The starting design is a nanobody that sits across helices and neighbouring loops of amidophosphoribosyltransferase from Halomonadaceae, touching it with all three CDR loops and part of the framework. Every structure and binding outcome here comes from computation, not experiment.

Target sequence: MSPPAFKVTTAELLYEGPVIELIYDFKFNGSPRAGALLVELMLANTPAHLGSALLPVPMFQARAKKRGFNQASWLASQLSKRLNVPVVSARCTKQLPSQRSLNRRQRMVNMVGAFQVVGPLPHHVTIIDDVVTTGATGHALAQAALDAGAMHVDIWAVARTPLDRN

Starting nanobody: QVQLVESGGGLVQAGGSLRLSCAASGFTFPIYPMAWYRQAPGKEREWVAAIIPRLNIIKYADSVKGRFTISRDNAKNTVYLQMNSLKPEDTAVYYCYVISGKAYWGQGTQVTVSA

Folding the sequences together gives this model.
């Protein structure tokens, strides 16, 4: 299997216990206070080598209509204001099913070609997400960024899922 | 530098009660999430209770709901776990946990519930 298109993942917290509750409150209750706390937690773990632009993971249209906002875009917007780093965009080019029902291999295959970057990119771009699971979304978006002219892509998220020990 | 010190563990009979304390320093109280975890011999560490006071969020694992209460005293920088109606299966090392930029763990305190 080829190495992922992104270089480094910064996701200090594990997606468990109180982190699940905090992210849930942000995602489903739209809590601005939960969002602000998530931004502070990310800022405390700012990557040493931050990109010249932030690239939030796009949300598929069906999910956006259901939730009413894109969590990654909201986080990126707040981080952009705090760090004075512009936000760049990507769009979904495929209609994909829920990733929760898929295993790791299936997620990687389904994400191929799922994204297209909108507009020009700097050489170094940092992808923004709330939770990293398999890395499939990050890989697909990083590949799209490289195809659009980026030379270095990394990922910055609030949390990552714990490793499966069973 | 974040420091967490648990206390209040011990030996107690089934049906009894204990109150665990976790004195915290080195972070800005009260905005950060705090929790209790426990680890029984030969088992994986498991989450027990969580509190995010700025968001008015308090949650419990199903196994302790109705018996355990997590609370905070912001003036003392301390988190508590009141454990009532204790059962032998509650026997474990209990760990205080805080997220202050990254995750921090206390050293743990032993709780032993005899039949």
């Amino acid at each position: 299997m080829s190495p992922p298109a992104f270089k480094v993942t910064t996701a200090e917290l594990l997606y468990e216990g109180p982190v699940i509750e905090l992210i849930y409150d942000f995602k489903f209750n739209g809590s601005p206070r939960a969002g602000a706390l998530l931004v502070e937690l990310m800022l405390a773990n700012t990557p040493a080598h931050l990109g010249s632009a932030l690239l939030p993971v796009p949300m598929f249209q069906a999910r956006a209509k259901k939730r009413g906002f894109n969590q990654a875009s909201w986080l990126a917007s707040q981080l952009s204001k705090r760090l004075n780093v512009p936000v760049v965009s990507a769009r979904c080019t495929k209609q994909l099913p829920s990733q929760r029902s898929l295993n790791r291999r299936q997620r990687m295959v389904n994400m191929v070609g799922a994204f297209q970057v909108v507009g020009p990119l700097p050489h170094h771009v940092t992808i923004i997400d709330d939770v990293v699971t398999t890395g499939a979304t990050g890989h697909a978006l990083a590949q799209a960024a490289l195809d659009a002219g980026a030379m270095h892509v990394d990922i910055w998220a609030v949390a990552r899922t714990p490793l499966d020990r069973n | 530098q974040v420091q967490l010190v648990e206390s209040g563990g011990g030996l107690v009979q089934a049906g009894g009660s204990l109150r665990l304390s976790c004195a915290a320093s080195g972070f800005t109280f009260p905005i950060y999430p705090m929790a209790w975890y426990r680890q029984a011999p030969g088992k994986e560490r498991e989450w027990v209770a969580a509190i995010i006071p700025r968001l008015n969020i308090i949650k419990y694992a199903d196994s302790v709901k109705g018996r355990f209460t997590i609370s905070r005293d912001n003036a003392k920088n301390t988190v508590y776990l009141q454990m009532n109606s204790l059962k032998p299966e509650d026997t474990a090392v209990y760990y205080c946990y805080v997220i202050s930029g990254k995750a921090y763990w206390g050293q743990g305190t032993q709780v032993t519930v005899s039949a």

CDR1 lies against target L37 and L41, CDR2 reaches from target P18 to A34, and CDR3 meets target E12, L13, P18, L41 and N45. Numbering is sequential along each chain, and residues belong to the nanobody unless marked as the target's. Each round alters the template, the best design so far.

## Round 1: P33I

P33 in CDR1 rests on target L37. What happens with P33I? The substitution is predicted to strengthen binding, and it enters the template. I33 meets target P18, while F29 gains target A44 and Y32 gains target L37 and E40, although A35 and I99 lose some packing. Replacing the rigid proline probably lets the loop settle more closely.

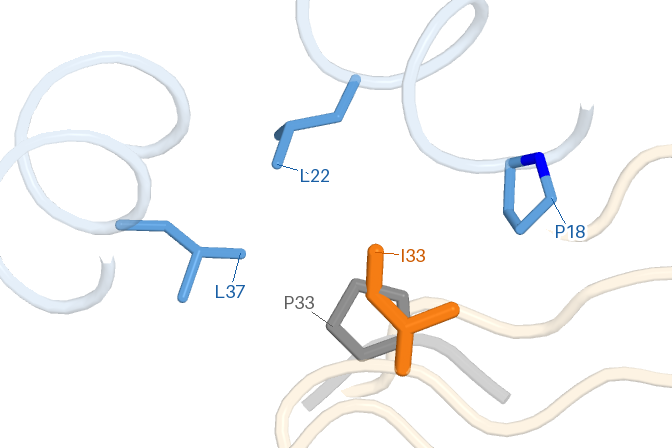
P33I beside target P18, L22 and L37, with the old side chain gray, the new one orange and target residues blue. Each close-up shows one of several predicted models, with close polar atoms joined by dashes; the text follows the consensus of the predictions, so the two can differ.

## Round 2: R54Q and Y97M

R54 makes a backbone hydrogen bond with target R33, and Y97 touches target P18. How do R54Q and Y97M fare? Predicted affinity is about the same, so the template stays. Both new residues only graze their partners, suggesting that the original contacts contribute modestly.

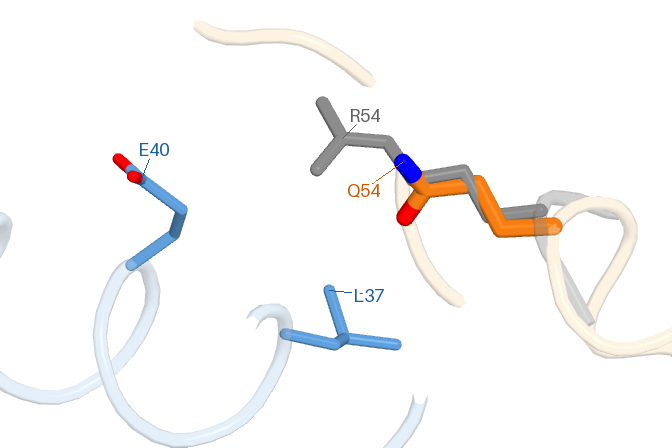
R54Q near target L37 and E40.

## Round 3: I33F and K102H

I33 contacts target P18, and K102 in CDR3 contacts target E12. What do I33F and K102H do? Together they are expected to reduce affinity sharply. No reliable bound arrangement emerges. Phenylalanine may crowd the interface, but the histidine could also be responsible.

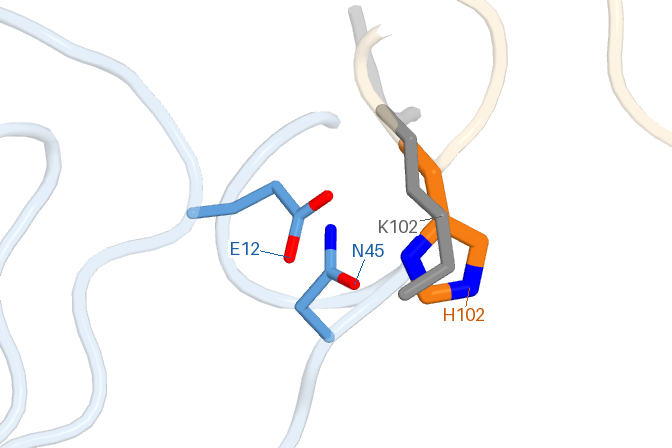
K102H near target E12 and N45.

## Round 4: Y32R and I33L

Y32 lies over target L37, E40 and L41, and I33 over target P18. What follows from Y32R with I33L? The pair is predicted to weaken binding. R32 and R54 both form salt bridges with target E40, and L33 still reaches target P18. A subtler loss of fit may outweigh the added charge pairs.

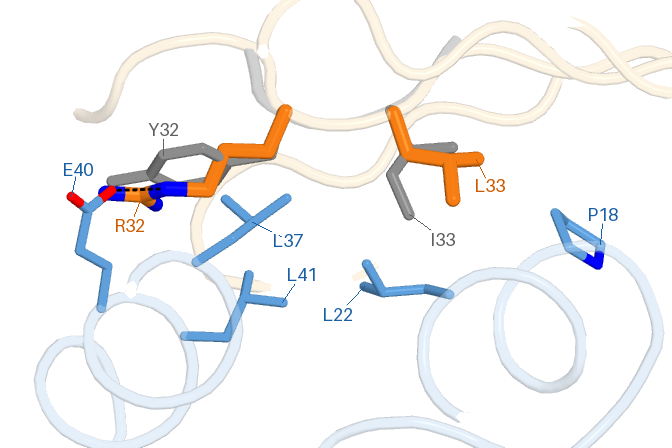
Y32R and I33L with target P18, L22, L37, E40 and L41.

## Round 5: F29L and G101I

F29 touches target A44, and G101 has a backbone hydrogen bond with target N45. How do F29L and G101I compare? They are expected to reduce affinity. The bond survives, but L29 scarcely reaches target A44. Either lost packing or a branched side chain in CDR3 could be the cost.

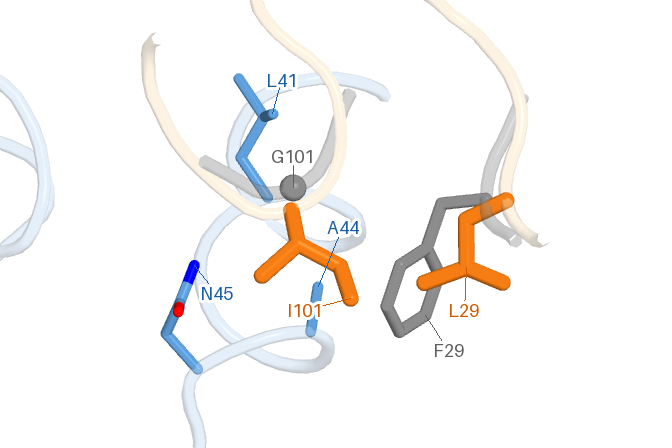
G101I and F29L beside target L41, A44 and N45.

## Round 6: A35F

A35 only brushes target P18. What does A35F bring? It is predicted to weaken binding greatly, and the nanobody can no longer be placed with confidence. The space here is probably too tight for an aromatic ring.

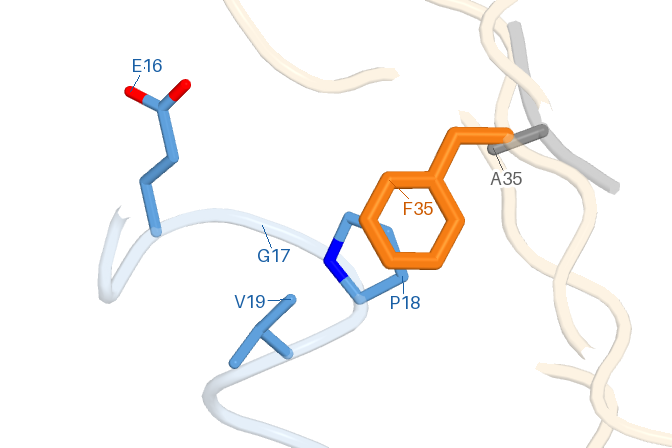
A35F laid onto the earlier design's pose, near target E16, G17, P18 and V19.

## Round 7: F29N and I99P

F29 sits against target A44, and I99 against target L13. What about F29N with I99P? The combination is expected to reduce affinity steeply. N29 nearly loses its contact, while P99 keeps its own. Proline may distort CDR3, though the effects cannot be separated.

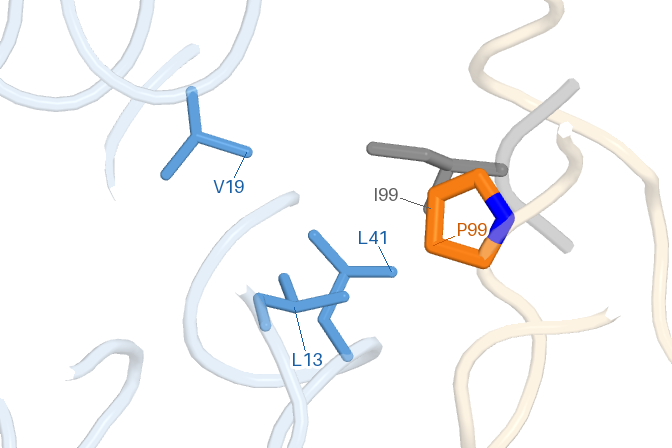
I99P among target L13, V19 and L41.

## Round 8: L55D and K59N

In CDR2, L55 leans on target R33 and A34, and K59 on target E21. Where do L55D and K59N lead? They are predicted to weaken binding severely, leaving no trustworthy pose. Removing a hydrophobic side chain and making the loop more negative plausibly both hurt near target E21 and D25.

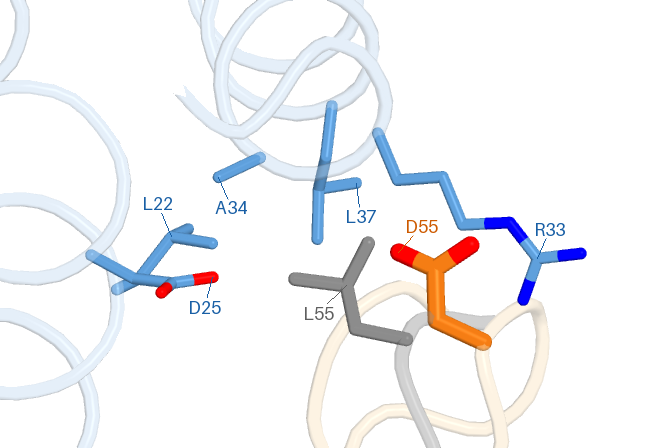
L55D with target L22, D25, R33, A34 and L37.

## Round 9: G101Y

G101 meets target N45 through a backbone hydrogen bond. What does G101Y do alone? It is expected to reduce affinity. The bond remains, so the contacts offer no explanation; perhaps a broad, stiff ring fits poorly here.

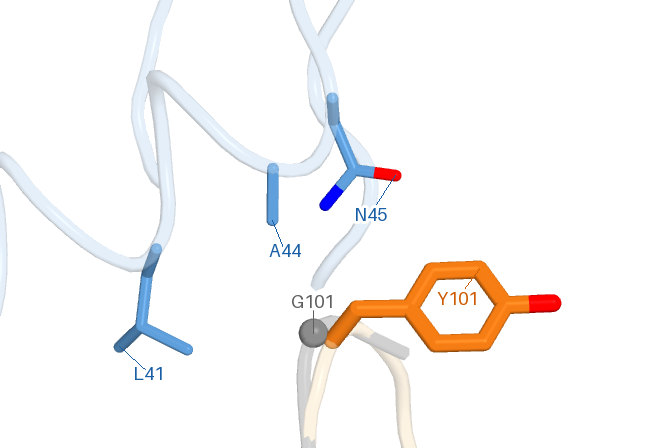
G101Y beside target L41, A44 and N45.

## Round 10: Y32F and G101S

Y32 covers target L37, E40 and L41, while G101 bonds to target N45. Do Y32F and G101S make a difference? Predicted binding holds level, and the template is kept. Those contacts persist, and L55 adds target L37. The tyrosine's hydroxyl appears dispensable in this setting.

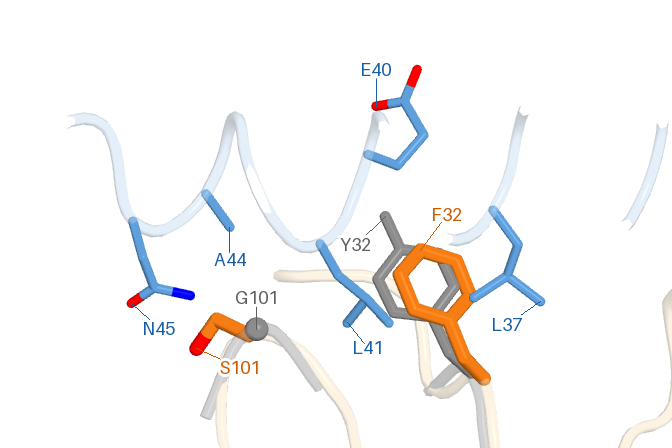
Y32F and G101S along target L37, E40, L41, A44 and N45.

## Round 11: K59R

K59 lies against target E21. How does K59R perform? Expected affinity is essentially unchanged, so lysine stays. Arginine keeps the packing and adds a salt bridge with target E21, whose benefit may be offset by the cost of pulling both charges out of water.

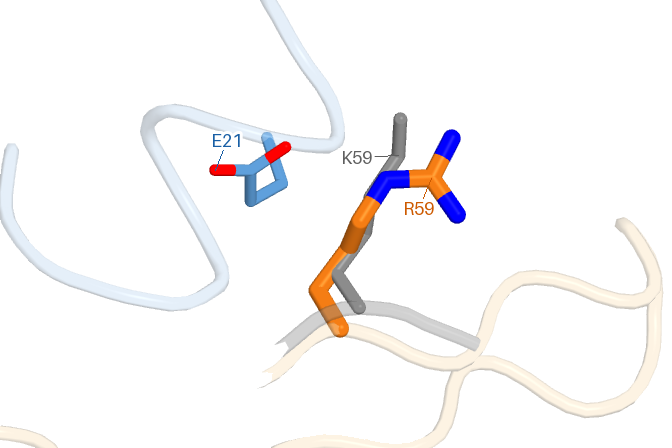
K59R facing target E21.

## Round 12: A103D

A103 in CDR3 hardly contacts target L13. What comes of A103D? The substitution is predicted to weaken binding. D103 now packs against target L13, but K102 loses target E12. The new acid may repel that glutamate or draw the lysine away.

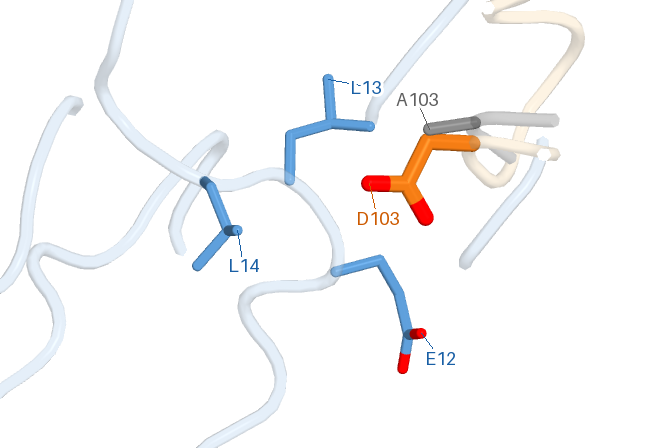
A103D near target E12, L13 and L14.

## Round 13: Y32R

Y32 spans target L37, E40 and L41. What does Y32R do by itself? Predicted affinity barely moves, and the template stands. R32 preserves the packing, and both it and R54 form salt bridges with target E40. This points to I33L as the liability in round 4, at least alongside R32.

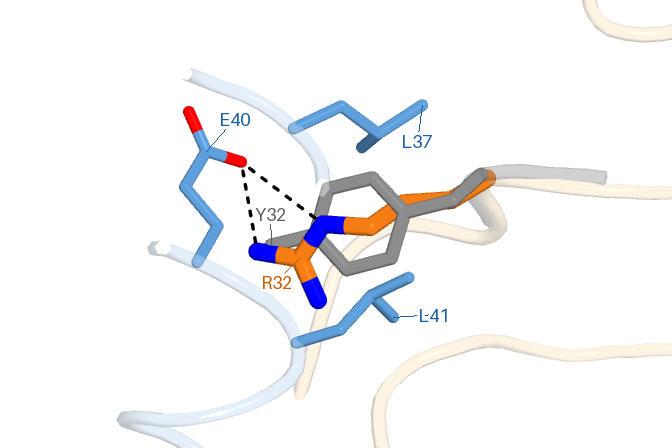
Y32R against target L37, E40 and L41.

## Round 14: I33L and I52N

I33 touches target P18, and I52 in CDR2 touches target L22. What if I33L comes with I52N? This is expected to reduce affinity drastically, and no dependable pose is found. A polar amide likely suits the target's leucine poorly, compounding any cost of I33L.

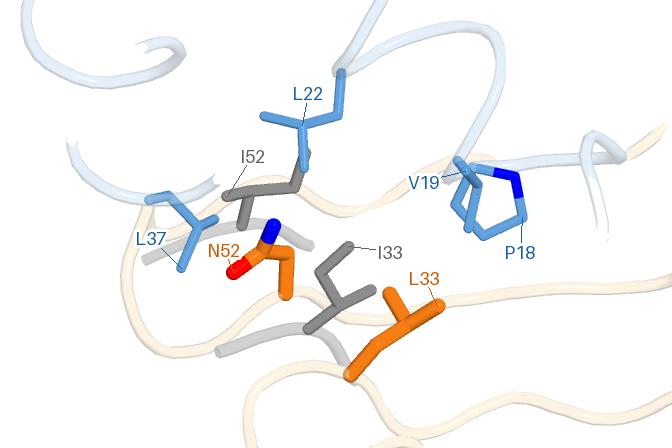
I52N and I33L with target P18, V19, L22 and L37.

## Round 15: F29Y and K102R

F29 contacts target A44, and K102 contacts target E12. How do F29Y and K102R turn out? Binding is predicted to stay much the same, so neither is adopted. Both conservative substitutions retain their contacts, and R102 adds a salt bridge with target E12 without evident reward.

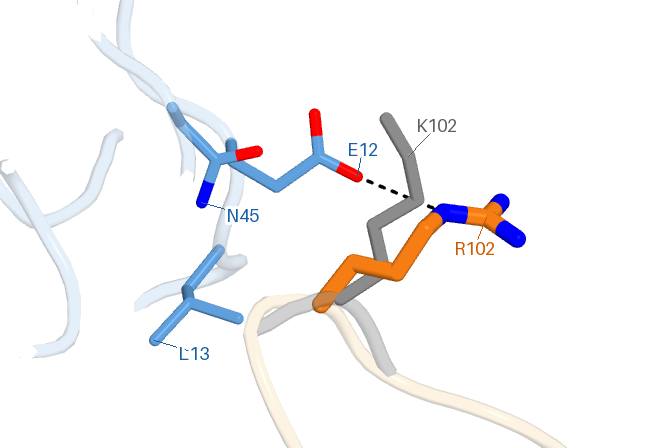
K102R near target E12, L13 and N45.

## Round 16: F29H and G101R

F29 rests on target A44, and G101 bonds to target N45. What results from F29H with G101R? The pair is expected to enhance affinity, and both join the template. H29 largely lets go of target A44, while R101 packs there and adds another hydrogen bond to target N45. Target E40 gains a hydrogen bond from Y32 and a salt bridge from R54. Arginine's flexible reach may help, but neither substitution is tested alone.

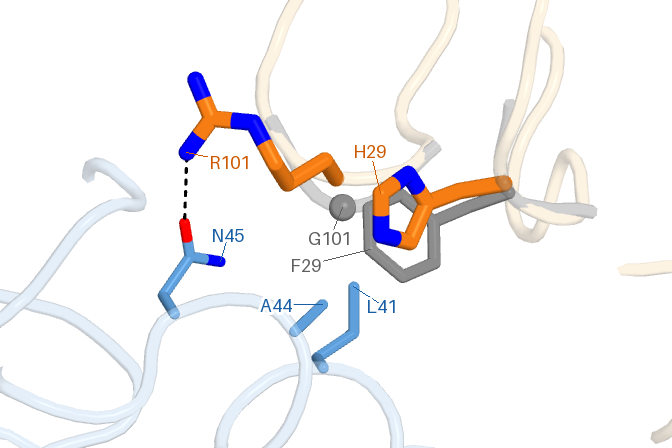
G101R and F29H beside target L41, A44 and N45.

## Round 17: I57E and R101G

I57 in CDR2 touches target D25, and R101 engages target A44 and N45. What do I57E and R101G change? They are predicted to weaken binding. G101 retains only the backbone bond, and the polar links to target E40 disappear. E57 puts negative charge beside target D25, although K59 gains a salt bridge there. Repulsion and lost contacts may both contribute.

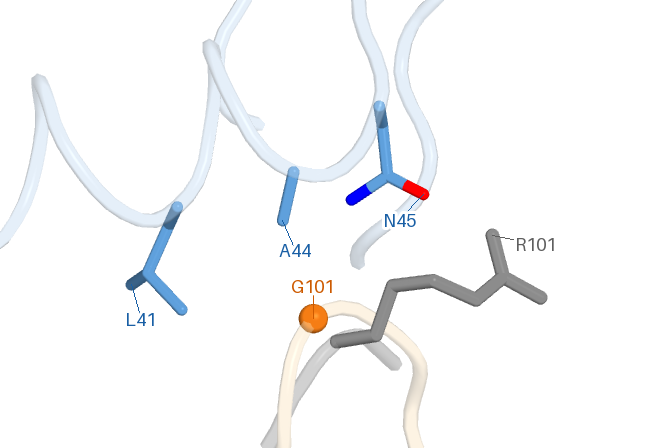
R101G beside target L41, A44 and N45.

## Round 18: I57F and K102E

I57 sits on target D25, and K102 on target E12. How does the design respond to I57F and K102E? They are expected to reduce affinity by a wide margin. F57 shifts to target E21, and E102 faces the like charge of target E12. The polar links to target E40 and the extra bond to target N45 vanish, suggesting that bulk, repulsion or both unsettle the wider interface.

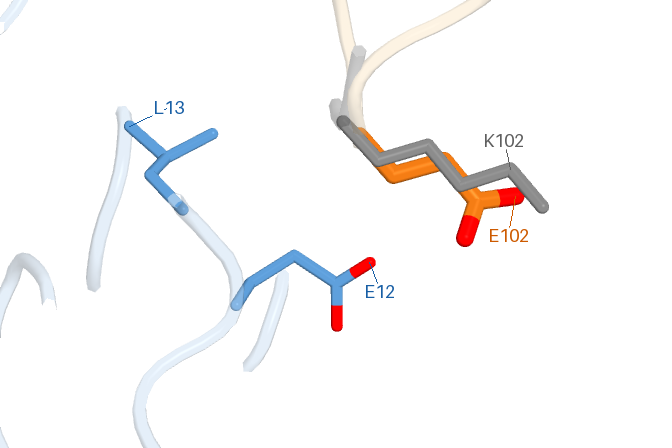
K102E near target E12 and L13.

## What this target wants

The best design carries F29H, P33I and G101R, which together are predicted to strengthen binding greatly over the start, with a confidently modelled interface.

Final nanobody: QVQLVESGGGLVQAGGSLRLSCAASGFTHPIYIMAWYRQAPGKEREWVAAIIPRLNIIKYADSVKGRFTISRDNAKNTVYLQMNSLKPEDTAVYYCYVISRKAYWGQGTQVTVSA

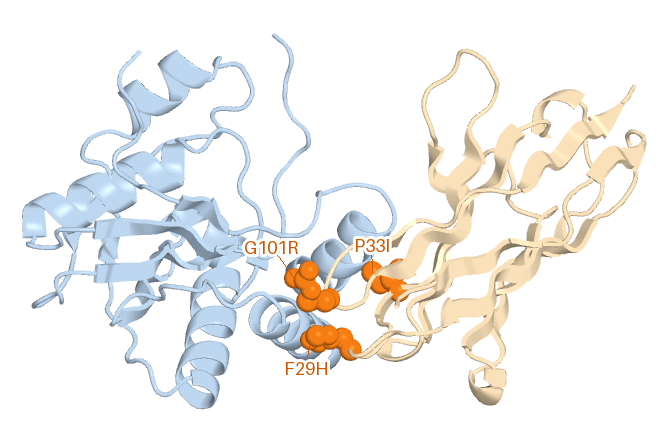
The final complex, with the target pale blue, the nanobody pale orange and side chains that differ from the start as orange spheres.

The predictions favor a closely fitted hydrophobic centre. I33, Y37, W47, A50 and Y97 surround target P18, while I52 meets target L22, L55 meets target R33, A34 and L37, and I99 meets target L13. Isoleucine looks best among the residues tried at 33, and small alanine suits 35. Position 32 accepts tyrosine, phenylalanine or arginine, each able to cover target L37 and L41.

Around that centre, they favor R101 against target A44 and N45, in company with H29, and lysine or arginine at 59 and 102, facing target E21 and E12. Extra salt bridges alone bring no clear predicted gain.

The clearest things to avoid are phenylalanine at 35, tyrosine at 101 and aspartate at 103. Paired substitutions also argue, less directly, against asparagine at 52, proline at 99, and acids at 55, 57 or 102, close to the target's own negative charges.